# Editing a nanobody against UPF0250 protein A3I02_03575

A lone cysteine near the end of a helix marks this site on UPF0250 protein A3I02_03575, from Betaproteobacteria. The site also takes in the C-terminal strand and an N-terminal loop.

Target sequence: MIEPTLLEYPCDFPIKILGHSQAGFAQAVLGVVRRHAPDFDGAAMEMKTSKRGKYLSVTCVIRATSREQLEGLYQELCDHPMVVMVL

Starting nanobody (VHH): QVQLQESGGGLVQPGGSLRLSCAASGFPLSDYAVYWVRQAPEKGLEWVSTIQRNGGITVYKDSVKGRFTVSRDNAKNTLYLQMNSLKPEDAAQYYCARNLSFSGDGPTPLYRGQGTQVTVSS

Structure prediction before any mutation:
């Protein structure tokens, strides 16, 4: 079991979202992230393509304000049909 | 308390099969997207497959598609990975994982167990 650290809010919380490389993926991720973290600056999204170009990875560092916010964000991302994995 | 326990690994020859199990406790597997990931020596963590929480959608890394099948038994709260036609490149420590866990002192963005070793050699 990985031992987690105690999180004090508010804090910067990095989230990596893996999806298939397809049009609209980054926009879909941004929409979900801004719904839960309205202060997130979309220009701060970092994107990375896999070696073979089949997957796209988006990294967002959000201002986490509560456990409920993080849980809601992760759940909506994980339910999204374009999203393969959220880290 | 949230726990994931992987089992079923071992040594097989190329072309062989293994079935990995992941017993979950402290949460119902049906409420989460759950993943199989793996890590070979001197390599980073590699995504293998996803089963979304609605149970009807499974996604696989291209190199394992057609050879690996992920499934979930909600009554046993257990995730499985059936691995057929195993290749040397599949040798790795295999983990099941779920998203975001608030076990212990704080959140764990990708929570996984201790893993089970798969070794493929002639």
């Amino acid at each position: 079991m990985i031992e987690p650290t105690l999180l004090e809010y508010p804090c910067d919380f990095p989230i990596k979202i893996l999806g298939h490389s397809q049009a609209g993926f980054a926009q879909a991720v941004l929409g979900v992230v801004r719904r839960h973290a309205p202060d997130f600056d979309g220009a701060a999204m970092e994107m990375k393509t896999s070696k073979r170009g089949k997957y796209l990875s988006v990294t967002c560092v959000i201002r986490a304000t509560s456990r409920e916010q993080l849980e809601g964000l992760y759940q909506e991302l994980c339910d999204h049909p374009m999203v393969v994995m959220v880290l | 308390q949230v726990q994931l326990q992987e089992s079923g690994g071992g040594l097989v020859q190329p072309g062989g099969s293994l079935r990995l199990s992941c017993a979950a406790s402290g949460f119902p597997l049906s409420d989460y997207a759950v993943y199989w990931v793996r890590q070979a020596p001197e390599k980073g963590l590699e995504w293998v497959s996803t089963i979304q929480r609605n149970g009807g959608i499974t996604v696989y890394k291209d190199s394992v598609k057609g050879r690996f099948t992920v499934s979930r038994d909600n009554a046993k709260n257990t995730l499985y990975l059936q691995m057929n036609s195993l290749k040397p490149e599949d040798a790795a420590q295999y983990y099941c994982a779920r998203n975001l866990s608030f076990s212990g002192d704080g959140p764990t963005p990708l929570y996984r167990g201790q893993g089970t070793q798969v070794t493929v050699s002639s």

Numbering runs sequentially along each chain and follows no antibody scheme. Every structure and effect on binding described here is a prediction model's presumably sensible guess, and none was measured.

## Trial 1: L110V

Predicted binding was weaker after L110V in CDR3. The leucine had rested against target L87, whereas the valine variant could not be placed reliably. Valine may be too short to reach that hydrophobic surface, and leucine stayed.

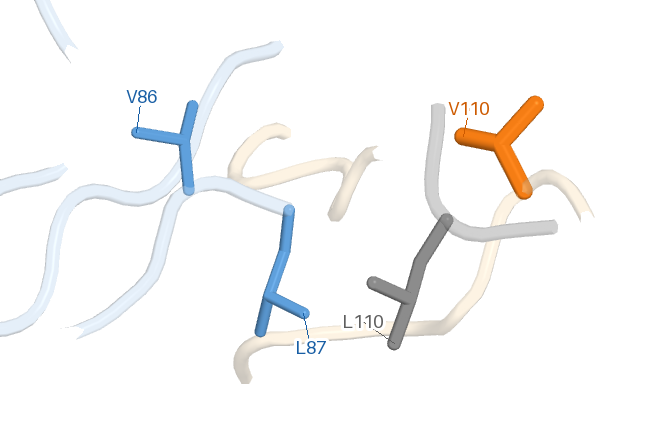
L110V overlaid on the earlier pose, with the old side chain gray, the new one orange and target V86 and L87 blue. In every panel, a dashed line is a polar contact in that particular model; some don't hold up in repeat predictions, and the text doesn't count them.

## Trial 2: F102L

F102L, also in CDR3, decreased predicted affinity and was dropped. The ring had lain along the target helix at R67, L70 and E71. Leucine offers less surface, a plausible but tentative explanation because the variant's pose was uncertain.

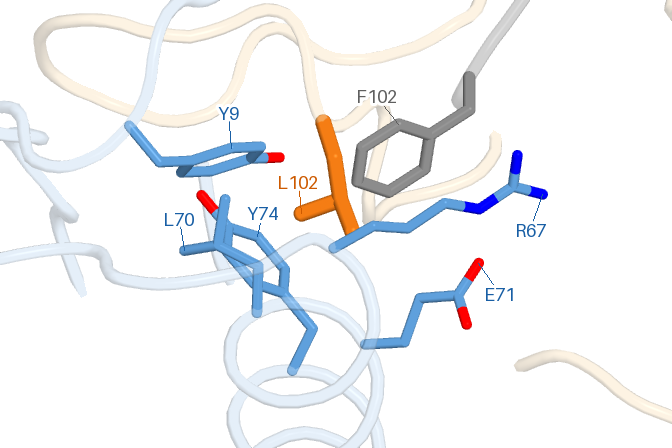
F102L overlaid on the earlier pose, near target R67, L70 and E71.

## Trial 3: G106T

With G106T in CDR3, predicted binding became stronger, and the edit was carried forward. Glycine had only grazed target T5 and L6, while threonine settled against P4 and T5. Binder D105 gained a backbone hydrogen bond with target L7, although F102 left target L70. Threonine probably added surface and steadied a flexible loop.

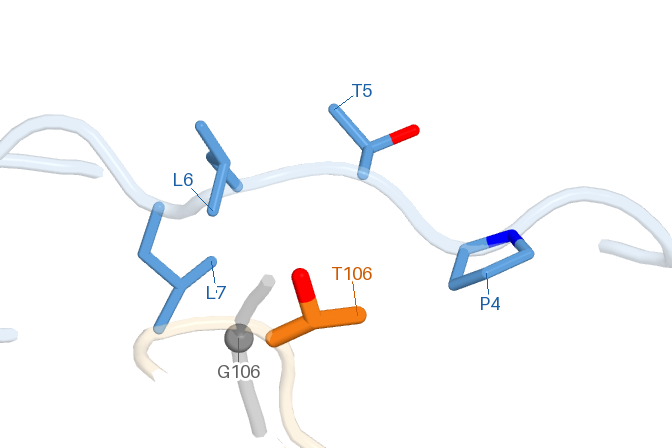
G106T beside target P4, T5, L6 and L7.

## Trial 4: L100I

The CDR3 edit L100I left predicted affinity about level with the best design so far. Leucine had touched target L70, E71 and Y74; isoleucine kept only Y74 and reached F13. Binder F102 regained target L70, but Y35 lost its hydrogen bond to target V86. The changes apparently cancelled, and leucine remained.

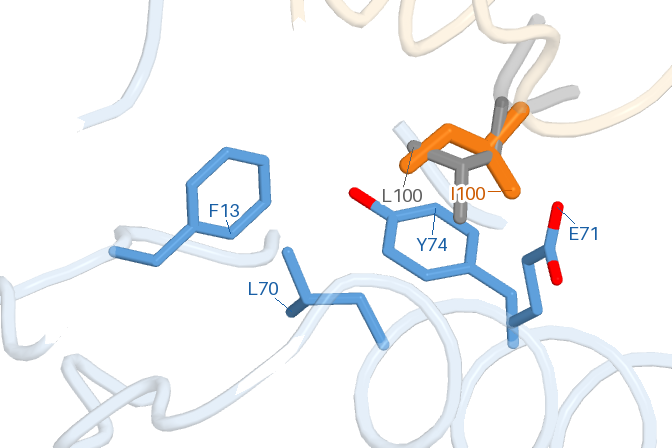
L100I among target F13, L70, E71 and Y74.

## Trial 5: L100F

L100F weakened predicted binding and was not kept. The ring retained leucine's partners and added target F13, while binder P109 reached target L87. However, binder A33, Y35 and N99 lost contacts with target C78, V86 and Y74, respectively. The extra bulk may have disturbed the neighbouring fit.

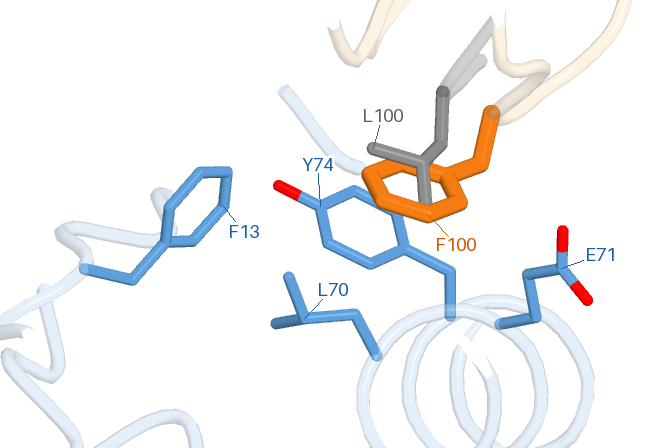
L100F with target F13, L70, E71 and Y74.

## Trial 6: Q52K

Predicted affinity increased greatly with Q52K in CDR2, which joined the best design so far. Glutamine had hydrogen-bonded to the backbone of target H80; lysine bonded to the backbones of C78, H80 and V83. Carbonyl oxygens exposed around a helix end suit a positive amino group, which likely explains the gain. Binder V37 and N99 also engaged target M85 and V86, respectively, while T106 lost target P4.

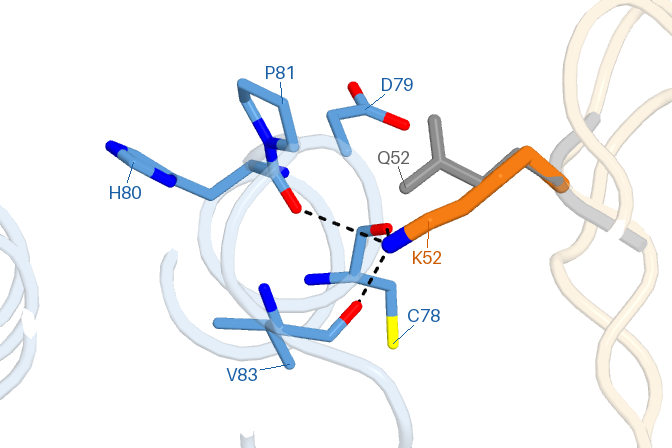
Q52K near target C78, H80 and V83.

## Trial 7: T50L

T50L in CDR2 gave weaker predicted binding, so threonine stayed. Its hydrogen bond to the backbone of target V84 gave way to nonpolar contact, and binder Y35 switched its bond from target V86 to V84. The strand seemed to prefer a small polar partner here.

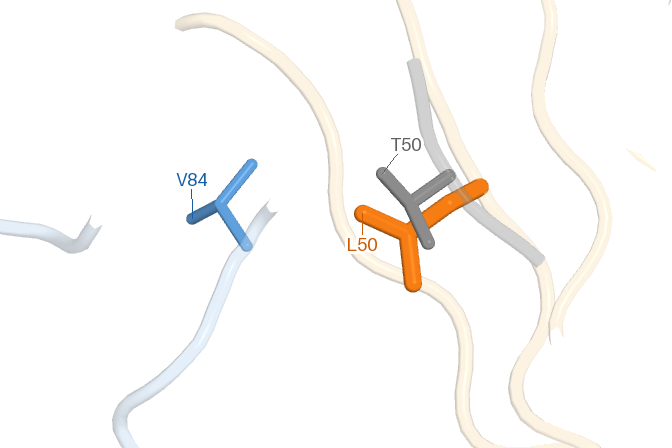
T50L next to target V84.

## Trial 8: D105Y

Predicted affinity decreased sharply with D105Y in CDR3, and the edit was discarded. Aspartate had by now only brushed target L7, whereas tyrosine lay against P4, T5 and L6. The binder loop formed new backbone bonds, but its P107 lost target L7 and F13. This rearrangement may have cost more than it supplied.

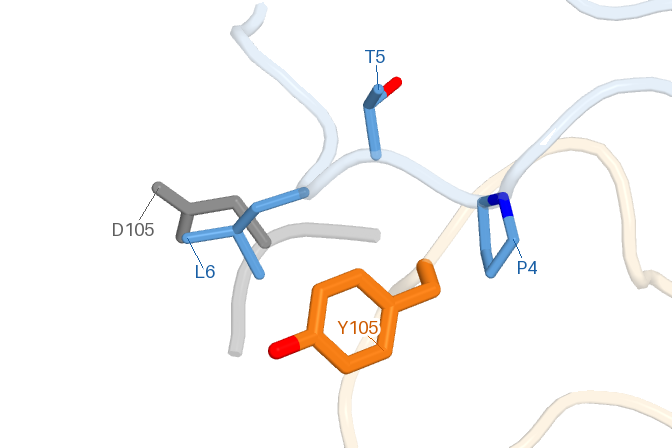
D105Y at target P4, T5 and L6, with the old binder overlaid on the new pose.

## Trial 9: K52Y

K52Y made predicted binding weaker. Tyrosine kept a hydrogen bond to the backbone of target V83 but lost those to C78 and H80, and binder N99 let go of target V86. A neutral hydroxyl presumably served these carbonyls less well than lysine, which was retained.

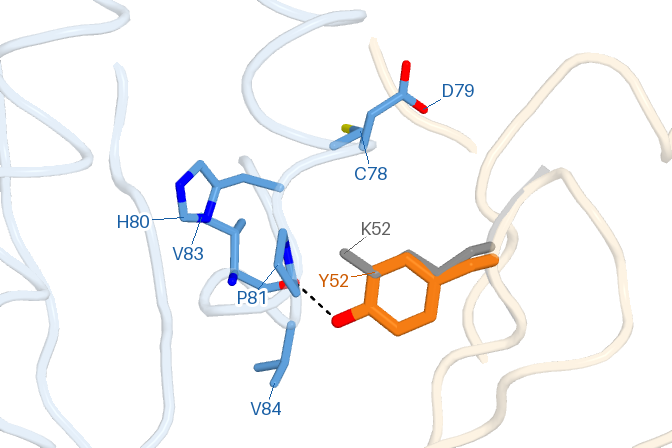
K52Y beside target C78, H80 and V83.

## Trial 10: Y35W

After Y35W in CDR1, predicted affinity decreased, and tyrosine stayed. Tryptophan still touched target M85 and added C78, but hydrogen-bonded to the backbone of V84 instead of V86. Binder A33 lost target C78, and N99 lost target V86, suggesting that the larger ring displaced its neighbours.

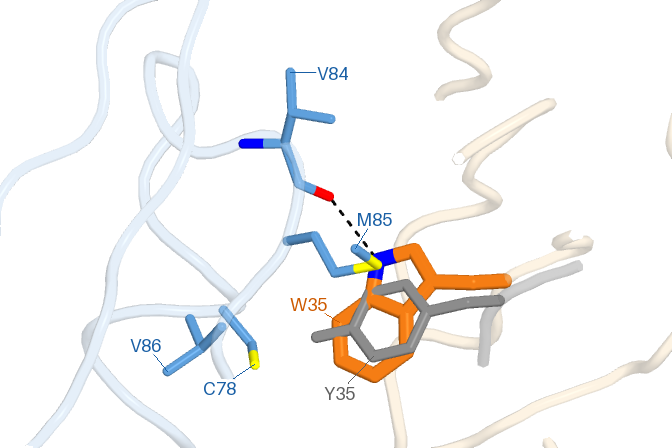
Y35W with target C78, V84, M85 and V86.

## Trial 11: P107V

P107V in CDR3 strengthened predicted binding and was carried forward. Valine preserved proline's contacts with target L7 and F13 and added a backbone hydrogen bond with T5. Proline has no backbone NH to donate, so supplying one probably helped. Binder T106 also settled back against target P4 and T5.

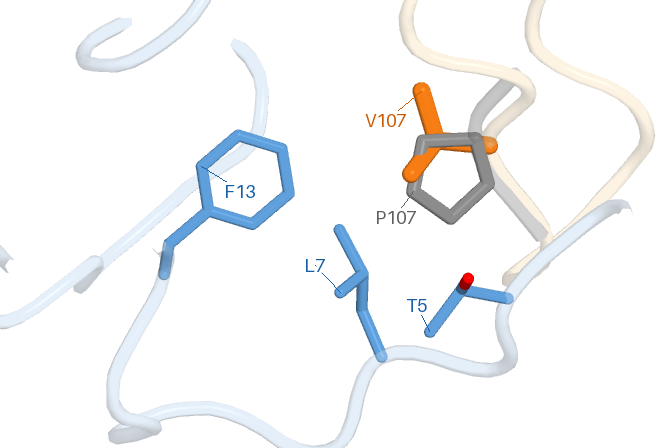
P107V against target T5, L7 and F13.

## Trial 12: L100F

Tried again with K52 and V107 in the binder, L100F decreased predicted affinity and was set aside. Both side chains touched target L70, E71 and Y74, but binder V37 and L110 now lost target M85. Once more, the ring seemed to fit at the expense of other contacts.

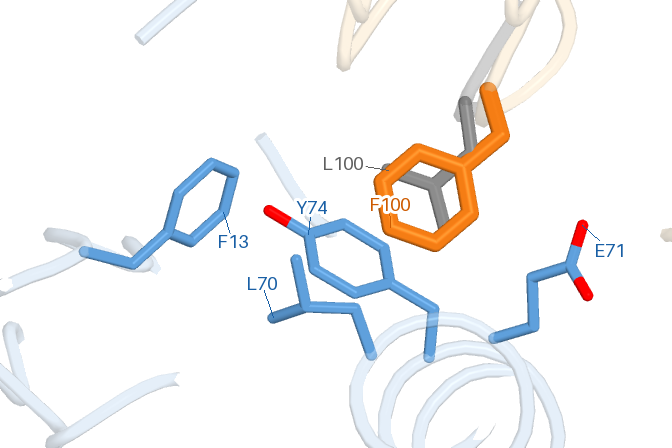
L100F amid target F13, L70, E71 and Y74.

## Trial 13: Y35F

Predicted binding was essentially unchanged by Y35F, so the edit was not adopted. The ring still met target M85, although removing the hydroxyl removed the bond to the V86 backbone. Ring size and fit appeared to matter more than that bond.

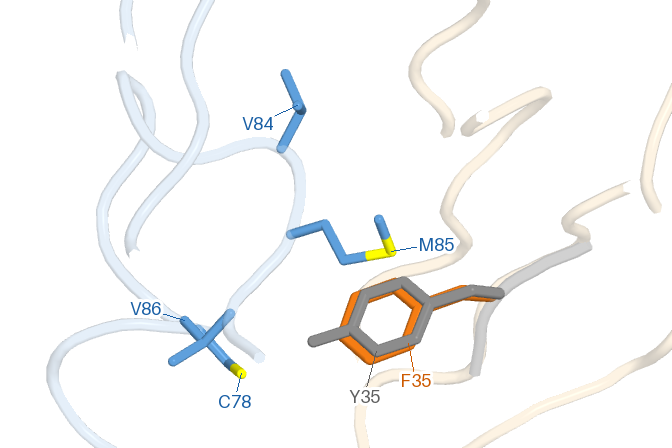
Y35F near target M85 and V86.

## Trial 14: L110S

L110S made predicted binding much weaker, and leucine was kept. It had been nestled against target I2 and M85, while serine merely skimmed I2 and L87. Binder N99 also lost target V86, and L100 lost target E71. Together with the valine result, this suggested a need for hydrophobic reach.

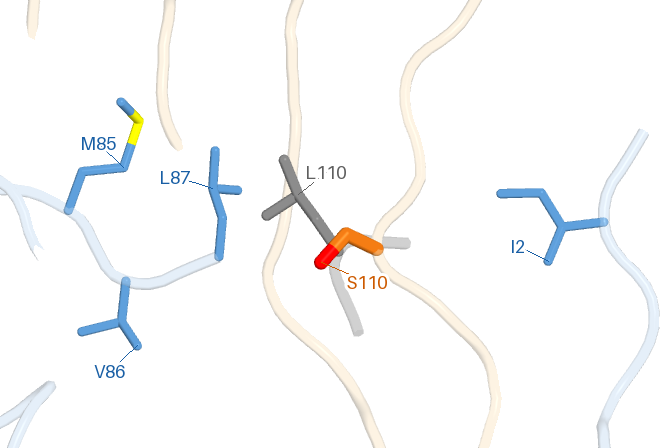
L110S beside target I2, M85 and L87.

## Trial 15: D105N

With D105N, predicted affinity held about steady, and aspartate remained. Both residues made a backbone hydrogen bond with target L7. That bond does not involve the side chain, so the negative charge seemed dispensable.

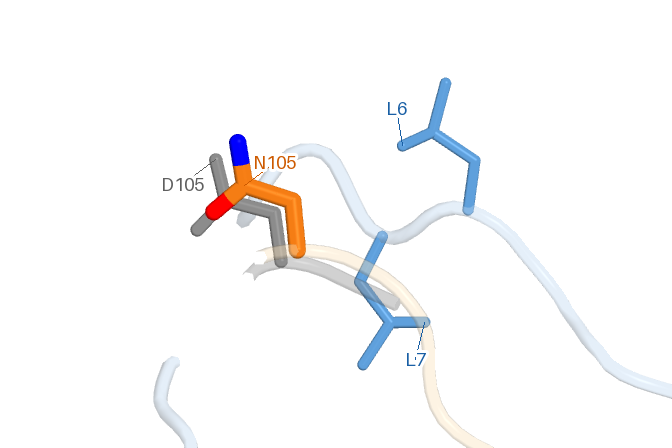
D105N alongside target L6 and L7.

## Trial 16: K52G

K52G decreased predicted affinity and was dropped. Lysine's bonds to the backbones of target C78, H80 and V83 vanished, and glycine made no lasting contact. This supported the inference that a long, positive side chain suited the helix end.

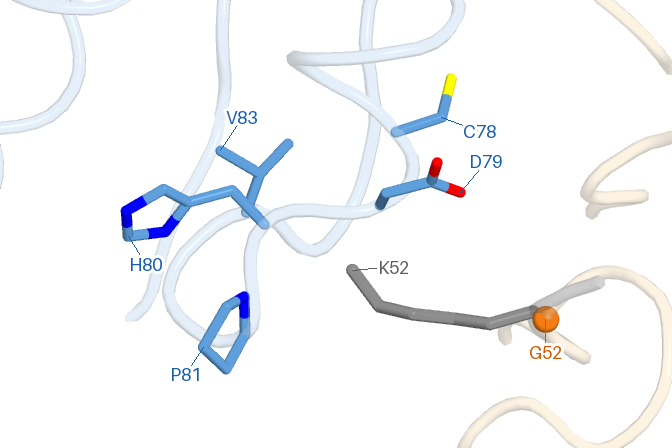
K52G with target C78, H80 and V83.

## Trial 17: R53H

Predicted binding was far weaker with R53H in CDR2, so arginine stayed. It had lain against target Q75, hydrogen-bonded to it and formed a salt bridge with D79. Histidine is shorter and mostly neutral, but no dependable pose emerged to show what it did instead.

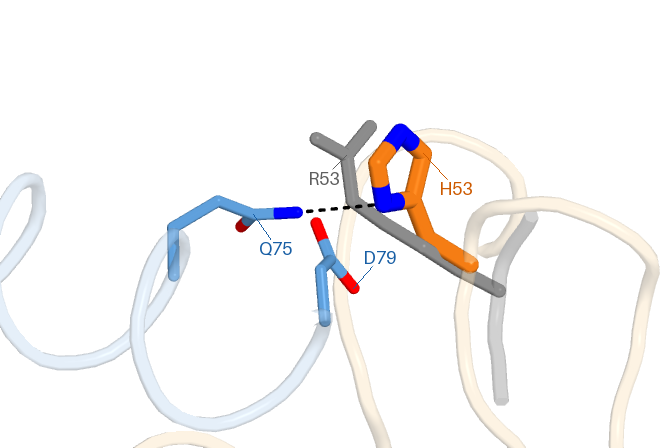
R53H near target Q75 and D79.

## Trial 18: R53S

R53S brought a large decrease in predicted affinity and was discarded. Serine hydrogen-bonded to target D79 but gave up the salt bridge and the Q75 contacts, and binder L110 lost target M85. Neutral hydrogen bonds apparently could not replace arginine's charge and length.

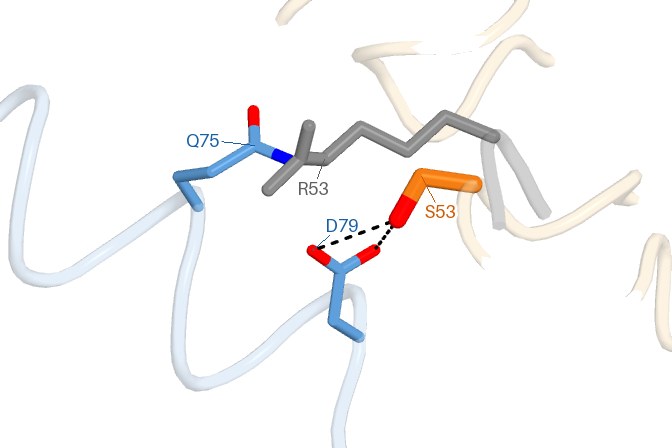
R53S beside target Q75 and D79.

## Trial 19: D105F

D105F left predicted binding about the same and was not adopted. The backbone bond with target L7 persisted, binder F102 reached that same leucine, and T106 traded target P4 for L6. Tyrosine had fared far worse here, but before P107V, so either the different loop or its hydroxyl could account for the contrast.

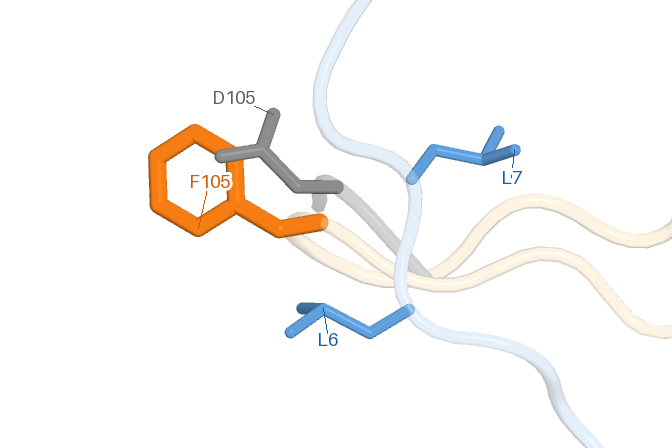
D105F next to target L6 and L7.

## The design with Q52K, G106T and P107V

The best design overall carried Q52K, G106T and P107V. Its predicted binding was far stronger than that of the start, and its interface was modelled with confidence.

Final sequence: QVQLQESGGGLVQPGGSLRLSCAASGFPLSDYAVYWVRQAPEKGLEWVSTIKRNGGITVYKDSVKGRFTVSRDNAKNTLYLQMNSLKPEDAAQYYCARNLSFSGDTVTPLYRGQGTQVTVSS

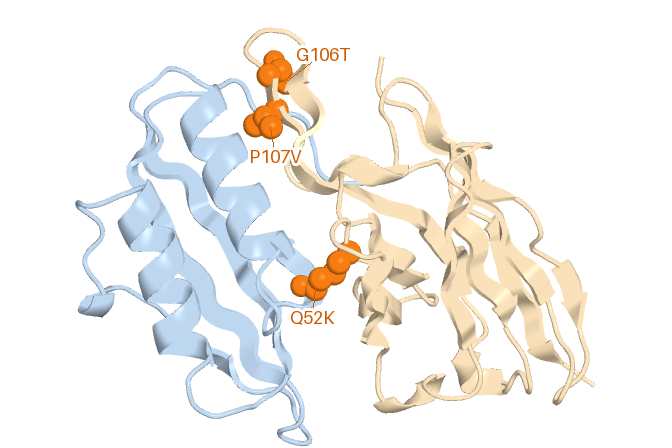
The whole final complex, with the target pale blue, the binder pale orange and the side chains changed by Q52K, G106T and P107V as orange spheres.

## What this target wants from a binder

At the target's helix end, the predictions favor long, positive side chains: binder K52 for the backbone of target C78, H80 and V83, and binder R53 for target Q75 and D79. Along the helix, they favor phenylalanine at binder position 102 and leucine or isoleucine at 100.

Against the target's C-terminal strand, the preferred binder residues are a small polar T50, tyrosine or phenylalanine at 35, and a hydrophobic L110. Framework W47 also covered this strand, though it was never varied. Beside the target's N-terminal loop, the predictions favor backbone pairing, with threonine at binder position 106 and valine at 107; position 105 tolerated asparagine and phenylalanine once V107 was present.

The predictions argue against shortening binder residues 102 or 110, removing the charge at 52 or 53, and adding bulk at 35, 50 or 100. Tyrosine at 105 is also disfavored, at least alongside P107.